The starting design is a 69-residue, three-helix minibinder set against a predicted lactoylglutathione lyase from Mycobacteriales. Every structure and binding effect described here is computed rather than measured.

Target sequence: MARLQHDMIFINLPVSDLAASKRFYAGLGFKENTVFSDEHTASFEVSDAIVVMLLETARFSDFTKRPIVEKNGSREVLNCLSVCSTEDADEFVRRAQEFGGTITRELAAEGPMYGGAFDDPDGHGWELMYFDPEALAQMMPEG

Starting design: GPGERIVMLKKAAHALLVYMRRNGLEDDPRMRAALKELFEEIAEAMDEDPSSYESAIQKYKDLAAELDQ

Predicted starting complex, target first:
């Protein structure tokens, strides 16, 4: 089947303390879009096409009758971001820890990949990965 | 409810704004009119529960008014 066209993703995250979550995501270096933020939600640009929407739990419950996962409960989703260098990975994890995140997987090299993971203040999981396309290509057989 | 509508309208307005920027359409009268309408609808939805939105209602009214150029 032909792939349909999708230009953006809005990742909705339920948050228990909007102010704390705003500090965390701004601390990571994502840009708050104040046009699309209000008293109960905050919009953060990861890129032009990737938006994180922080919704107070009451607002998130407007979209579902299912229980919202507790911080220490089950995990359903891990969001993985690529980064441009090992230095960027190190800095991103340092920021996550500084602004209230929790390291869930220490940064490490695994073959041509370098990555790790952390949770935000509500336990929403994020992963980071870097690979050097040139180094990876040199590891591939010539055919 | 109005909370759900507010979030949905904000996503639509954000997507329209990104489309306008990518295509150099920030000054296009039809695109500006469409964006203005979305901001007005956000303010109207918020006004159904105004105690929950002290400053945000006026923000969207002001944004809509700026598009009347």
């Amino acid at each position: 089947m032909a792939r349909l066209q999708h230009d953006m993703i809005f990742i909705n995250l339920p948050v228990s303390d909007l102010a704390a979550s705003k500090r965390f995501y701004a601390g990571l270096g994502f840009k708050e879009n104040t046009v699309f933020s209000d008293e109960h939600t905050a919009s953060f640009e990861v890129s032009d096409a990737i938006v994180v929407m922080l919704l107070e739990t009451a607002r998130f419950s407007d979209f579902t009758k299912r229980p919202i996962v507790e911080k220490n409960g089950s995990r359903e989703v891990l969001n993985c971001l690529s980064v441009c260098s090992t230095e960027d990975a190190d800095e991103f994890v340092r920021r996550a820890q500084e602004f209230g995140g929790t390291i869930t997987r220490e940064l490490a090299a695994e073959g041509p990949m370098y990555g790790g993971a952390f949770d935000d203040p509500d336990g929403h999981g994020w992963e980071l990965m870097y690979f050097d396309p040139e180094a990876l290509a040199q590891m591939m057989p010539e055919g | 409810g109005p909370g759900e509508r507010i979030v949905m309208l904000k996503k639509a307005a954000h997507a329209l704004l990104v489309y306008m920027r990518r295509n150099g359409l920030e000054d296009d009268p039809r695109m500006r009119a469409a964006l203005k309408e979305l901001f007005e609808e956000i303010a109207e939805a918020m006004d159904e529960d105004p105690s929950s939105y002290e400053s945000a209602i006026q923000k969207y009214k002001d944004l809509a008014a700026e598009l009347d150029q």

Helix 1 supplies much of the interface. Its E4, V7 and M8 rest on the target's helical F63, while its K11 and H14 reach the target's strands around F10. Binder K10, A13, H14, L17 and F39 surround F36 in a target loop, and K59 and Y60 of helix 3 hydrogen-bond to that loop's backbone. Each design modifies the incumbent, the best design so far, and is compared with it.

The first design, K59W/Y60W, replaces the helix 3 residues that bond to the backbone of target T34, V35 and S37. The predicted verdict is strongly destabilizing for binding. No reliable pose emerges, so the cause is uncertain, but bulky indoles probably cannot reproduce those hydrogen bonds. The starting design remains the incumbent.

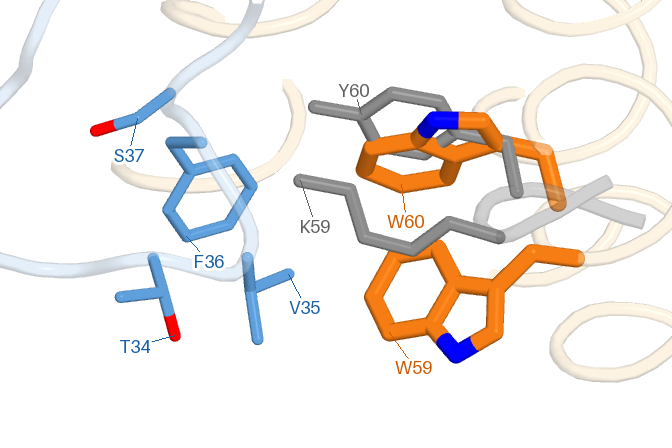
K59W/Y60W beside target T34, V35, F36 and S37, with old side chains gray, new ones orange and target residues blue. Throughout, dashed lines are the polar contacts of just the one model drawn; some don't hold up in repeat predictions, and the text doesn't count them.

E4R/A13G alters helix 1, where E4 lies against target F63 and A13 against target F36. In the model, the pair appears to boost binding. R4 reaches target D62 as well as F63, and G13 only grazes F36. Binder V7, K11 and H14 gain contacts with target L55, M53 and N33, respectively. Arginine may suit the acidic neighbor better, and glycine may let the helix settle closer. Both substitutions carry forward.

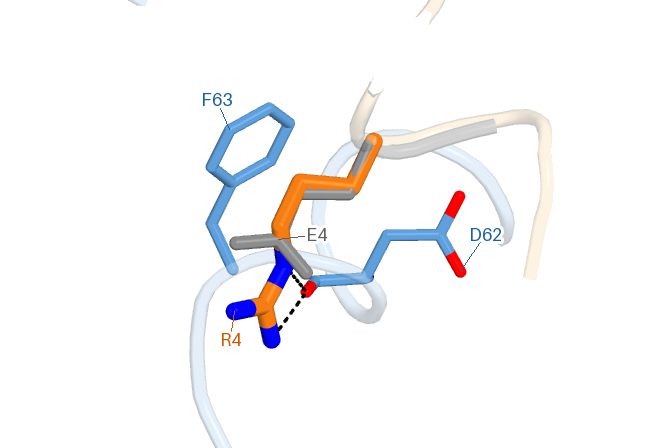
E4R beside target D62 and F63.

M8N/Y53L changes binder M8, which touches target F63, and loop residue Y53, which meets target D38 and H40 and hydrogen-bonds to R59. The design is predicted to reduce affinity and is set aside. N8 scarcely reaches F63, L53 shifts to target E39, and binder D49 and S51 take up R59. The rearranged loop apparently does not repay the lost packing.

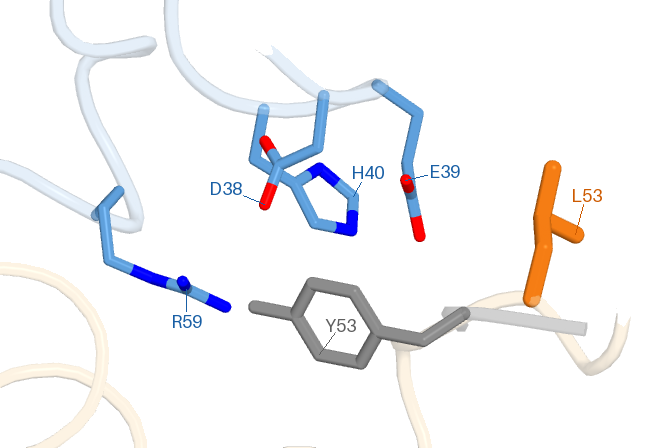
Y53L with target D38, E39, H40 and R59.

In R21K/R22Y, both original helix 1 arginines brush target D48, and R22 also skims D7 and A49. With these substitutions, the target is expected to find the binder an essentially unchanged partner. K21 forms a salt bridge with D48 and Y22 hydrogen-bonds to it, but such contacts may gain little over interactions with water. The incumbent stays.

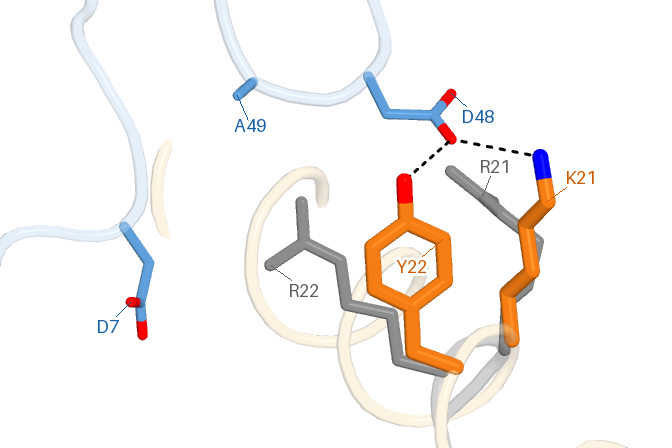
R21K/R22Y near target D7, D48 and A49.

H14F/M31A replaces a histidine that sits among target F10, N33, F36 and V51 and hydrogen-bonds to S43, plus a helix 2 methionine with no persistent target contact. By the model's reckoning, this is a weaker binder, and it is dropped. F14 touches more of the target but cannot bond to S43, and binder R4, K10 and K11 lose contacts. The partly polar site probably prefers histidine, though M31A could also affect the binder's fold.

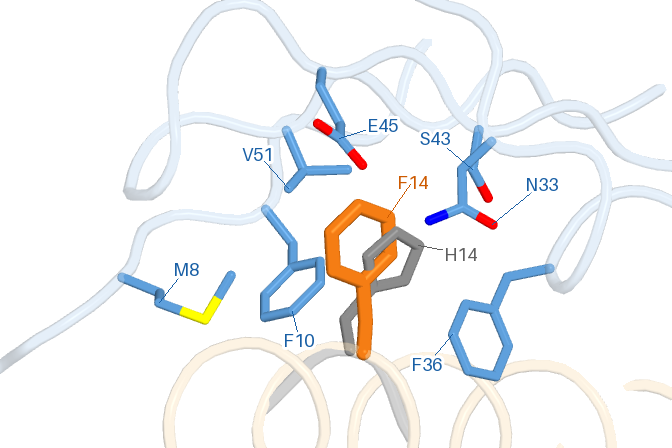
H14F among target M8, F10, N33, F36, S43, E45 and V51.

V18F/R22S/A56G changes V18, which rests on target M8, along with R22 and helix 3's A56, which lightly touch acidic target loops. Computed affinity stays about where it was. F18 spreads over target D7, M8, D48 and A49, while S22 loses contact and G56 only skims target E39. This edge seems to accept bulk without rewarding it, unless gains and losses cancel. None is kept.

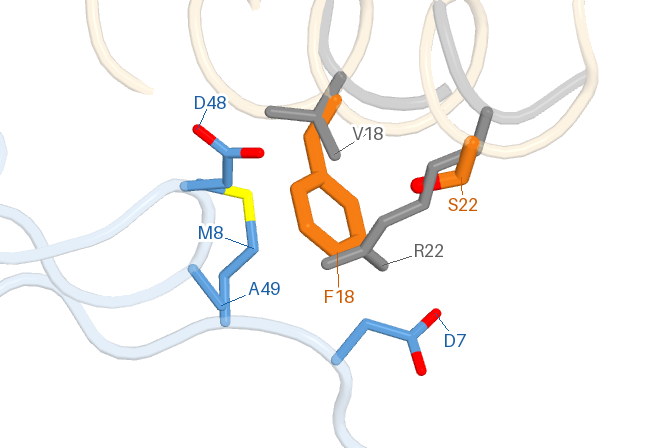
V18F/R22S beside target D7, M8, D48 and A49.

K11G/L38V removes a lysine that lies on target F10 and M53 and hydrogen-bonds to N12, and shortens a helix 2 leucine that grazes target F36. The modelled effect is destabilizing for binding, so the incumbent stands. G11 hardly reaches F10, and V38 makes no lasting contact. Glycine likely leaves the hydrophobic strand surface uncovered and may also loosen the helix.

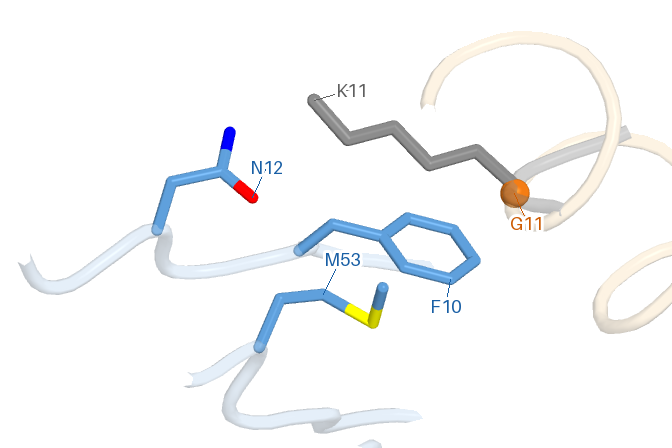
K11G with target F10, N12 and M53.

V18L/A56K/K59I revisits V18, on target M8, A56, near target D38 and E39, and K59, bonded to the backbone of target T34, V35 and S37. The combination appears to compromise predicted binding and is discarded. L18 adds target D48 and K56 leans on D38, but I59 leaves the interface. Isoleucine's inability to replace the lysine's hydrogen bonds is the likeliest cost.

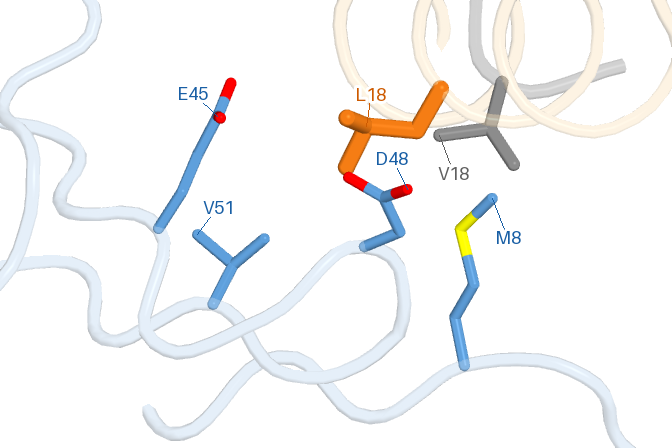
V18L near target M8, E45, D48 and V51.

A15V/K59I pairs the same replacement of the loop-binding lysine with a larger residue at A15, which just brushes target M8. It is predicted to reduce affinity sharply and is not kept. There is no dependable pose to inspect. Beyond the loss of K59, a β-branched valine may crowd the interface or strain helix 1.

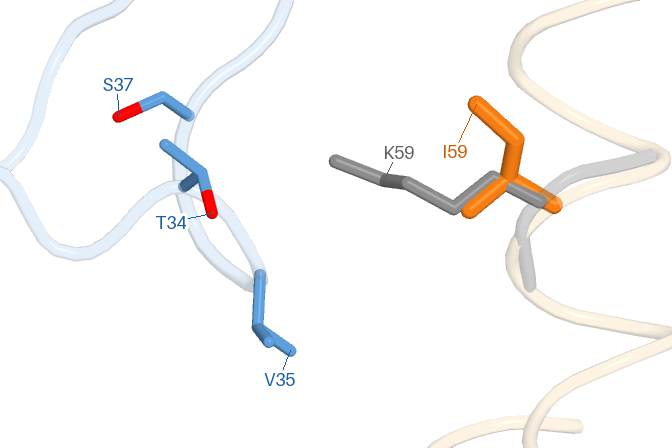
K59I beside target T34, V35 and S37.

K10L/K11I/M46K redistributes charge. Binder K10 hydrogen-bonds to target T41 and the F36 backbone and forms a salt bridge with D38. Binder K11 contacts target F10, N12 and M53, and M46 in helix 2 touches D38. The target is expected to find this design a tighter partner. L10 packs against target F36 and T41, I11 covers F10 and M53, and K46 forms salt bridges with D38 and E39. Plausibly, nonpolar side chains are cheaper to bury here, while K46 takes over the charge pairing. All three enter the incumbent, their separate contributions unresolved.

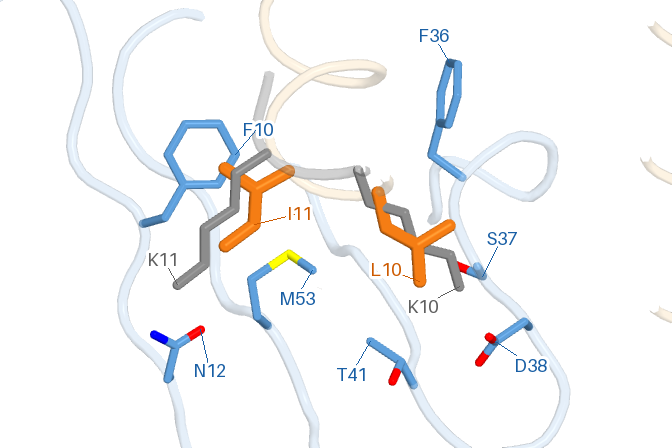
K10L/K11I among target F10, N12, F36, S37, D38, T41 and M53.

V7I/L35N/D49K alters V7, nestled against target L55, R59 and F63, helix 2's L35, now on target F36, and loop residue D49, paired with target R59. The model rates it a far weaker binder and cannot place it reliably. Lysine would likely repel R59, asparagine would offer F36 less hydrophobic cover, and isoleucine might crowd its site. The incumbent is retained.

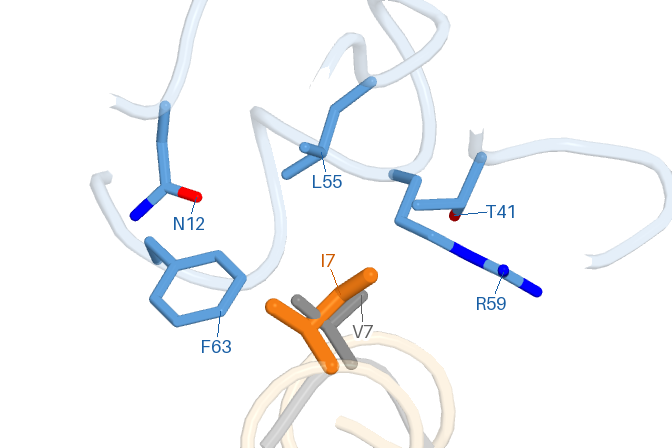
V7I with target N12, T41, L55, R59 and F63.

L17Q/Y19K changes two helix 1 residues: L17 touches target F36, while Y19 has no consistent target contact. With this pair, predicted affinity rises. Q17 keeps the F36 contact and adds a hydrogen bond to target N33, and binder R4 and H14 regain target D62 and F36, respectively. Glutamine seems suited to this boundary between aromatic and polar surface, although K19, still off the interface, could help indirectly. Both carry forward.

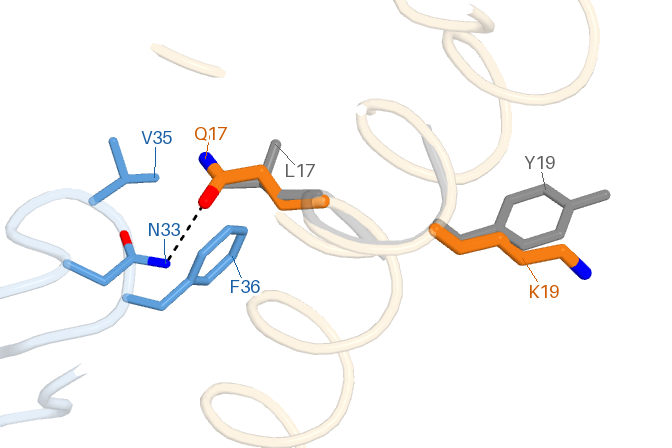
L17Q/Y19K with target N33, V35 and F36.

H14I/Y60V replaces H14, now hydrogen-bonded to target N33 and S43, and Y60, bonded to the backbone of target V35 and S37. The computed verdict is strongly destabilizing for binding. I14 has only hydrophobic partners, target F10, F36, V51 and M53. V60 disengages, and binder K59 loses its bonds to target T34 and V35. Weakening both polar anchors probably explains the drop, and neither substitution is kept.

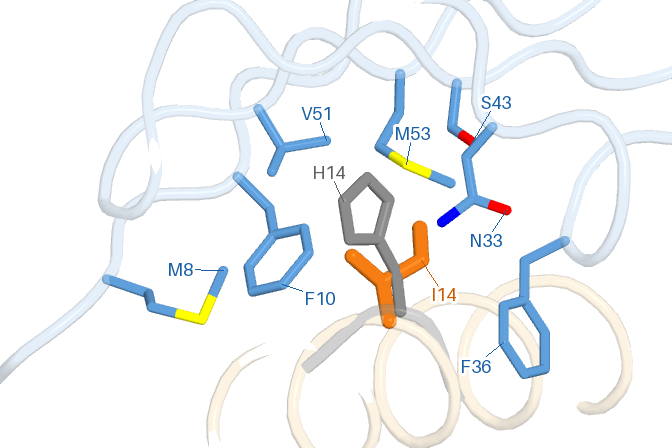
H14I among target M8, F10, N33, F36, S43, V51 and M53.

G13D/R22N changes the glycine that skims target F36 and an arginine that now lies on target D48 and bonds to its backbone. In the prediction, binding appears severely compromised, with no trustworthy pose, and the incumbent stays. Since position 22 tolerates tyrosine and serine in earlier designs, suspicion falls on D13, which would put a charge beside the F36 ring.

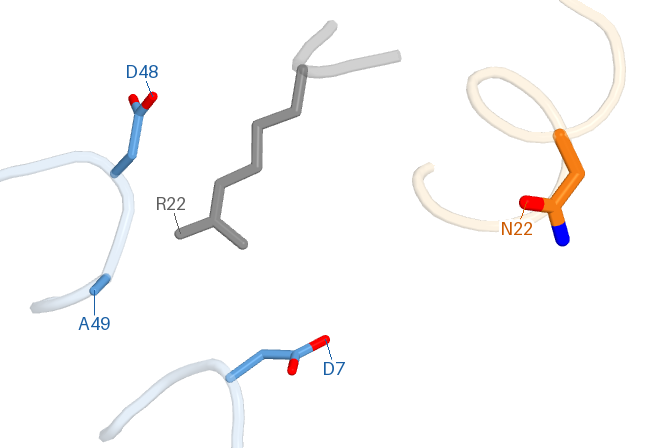
R22N, laid onto the incumbent's pose, near target D7, D48 and A49.

A15L/F39W enlarges A15, now against target F10, and helix 2's F39, against target V35 and F36. The pair is predicted to reduce affinity greatly and is set aside. No convincing pose is available to explain why. Overfilling is plausible at either site, and would agree with the earlier design containing A15V.

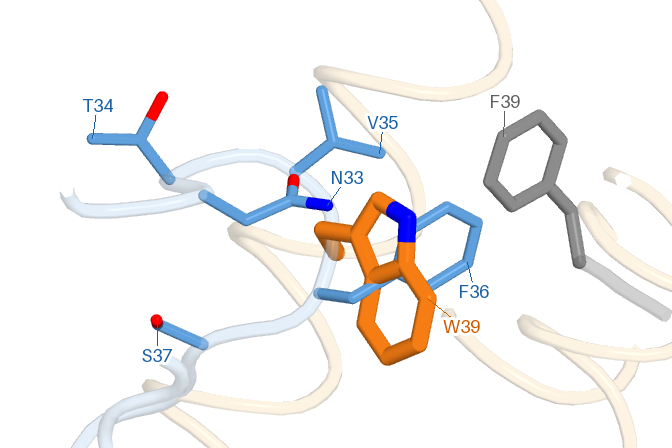
F39W, overlaid on the incumbent's pose, with target N33, T34, V35, F36 and S37.

R4H/I11T replaces R4, on target D62 and F63, and I11, on target F10 and M53. The target is expected to hold this partner about as well as the incumbent. H4 retains only F63 and T11 only F10, suggesting that these aromatic contacts matter more than the ones lost. The substitutions are not adopted.

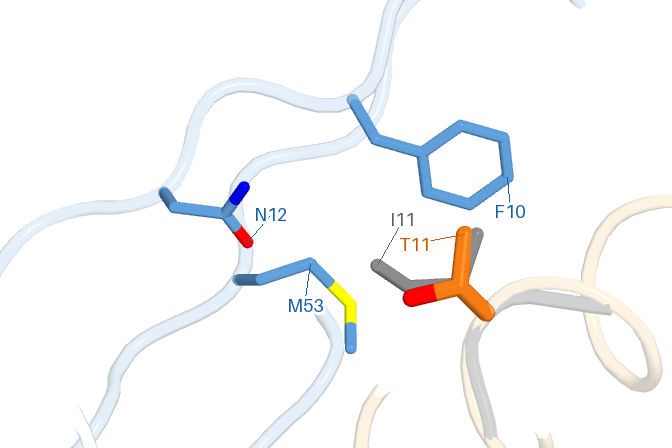
I11T beside target F10, N12 and M53.

R4E/H14L/S51T restores glutamate beside target D62 and F63, replaces the histidine bonded to target N33 and S43, and alters a loop serine whose backbone bonds to target H40. By the model's reckoning, it is a much weaker binder, and it is rejected. Without a credible pose the cause stays open, but leucine cannot make the histidine's hydrogen bonds, and E4 may repel D62.

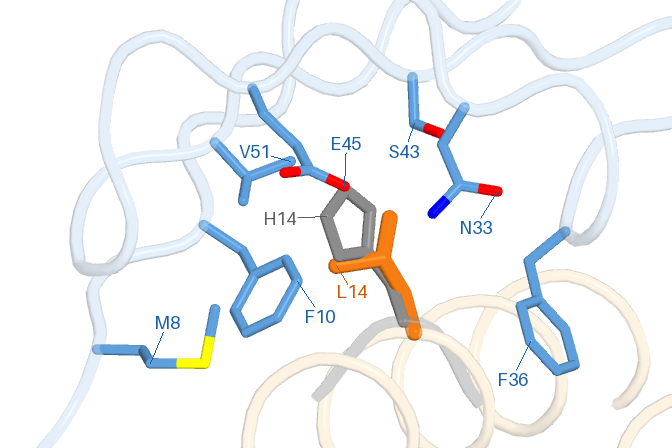
H14L among target M8, F10, N33, F36, S43, E45 and V51.

The best design overall is E4R/K10L/K11I/A13G/L17Q/Y19K/M46K. It is predicted to bind far better than the starting design, and its interface is modelled with confidence.

Final design: GPGRRIVMLLIAGHALQVKMRRNGLEDDPRMRAALKELFEEIAEAKDEDPSSYESAIQKYKDLAAELDQ

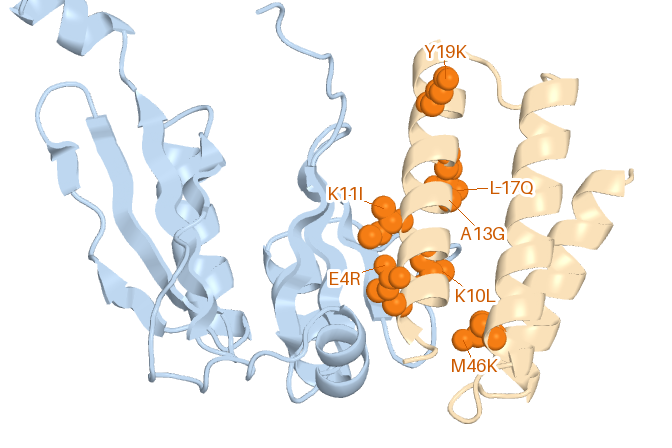
The whole final complex, with the target pale blue, the binder pale orange and side chains that differ from the start as orange spheres.

The predictions favor a binder that covers the target's F10, F36 and F63 with closely fitted side chains. On the binder, that means V7 and M8 against F63, an isoleucine or threonine at 11 and a small A15 against F10, and nonpolar L10, F39 and I42 around F36, with minimal bulk at 13.

They also favor specific polar partners. Binder H14 bonds to target N33 and S43, Q17 bonds to N33, and binder K59 and Y60 hold the backbone of the target's T34–S37 loop. Complementary charges lie around these anchors: binder R4 near target D62, K46 by target D38 and E39, and D49 by target R59. Binder positions 18, 21 and 22 look permissive, though added contacts there bring no clear predicted gain.

Because every substitution is tested alongside others, these preferences remain inferences. The most consistent warnings are against hydrophobic replacements for binder H14, losing the hydrogen bonds of K59 or Y60, and enlarging A15. With less evidence, the predictions also disfavor glycine at 11, aspartate at 13, tryptophan at 39 and lysine at 49.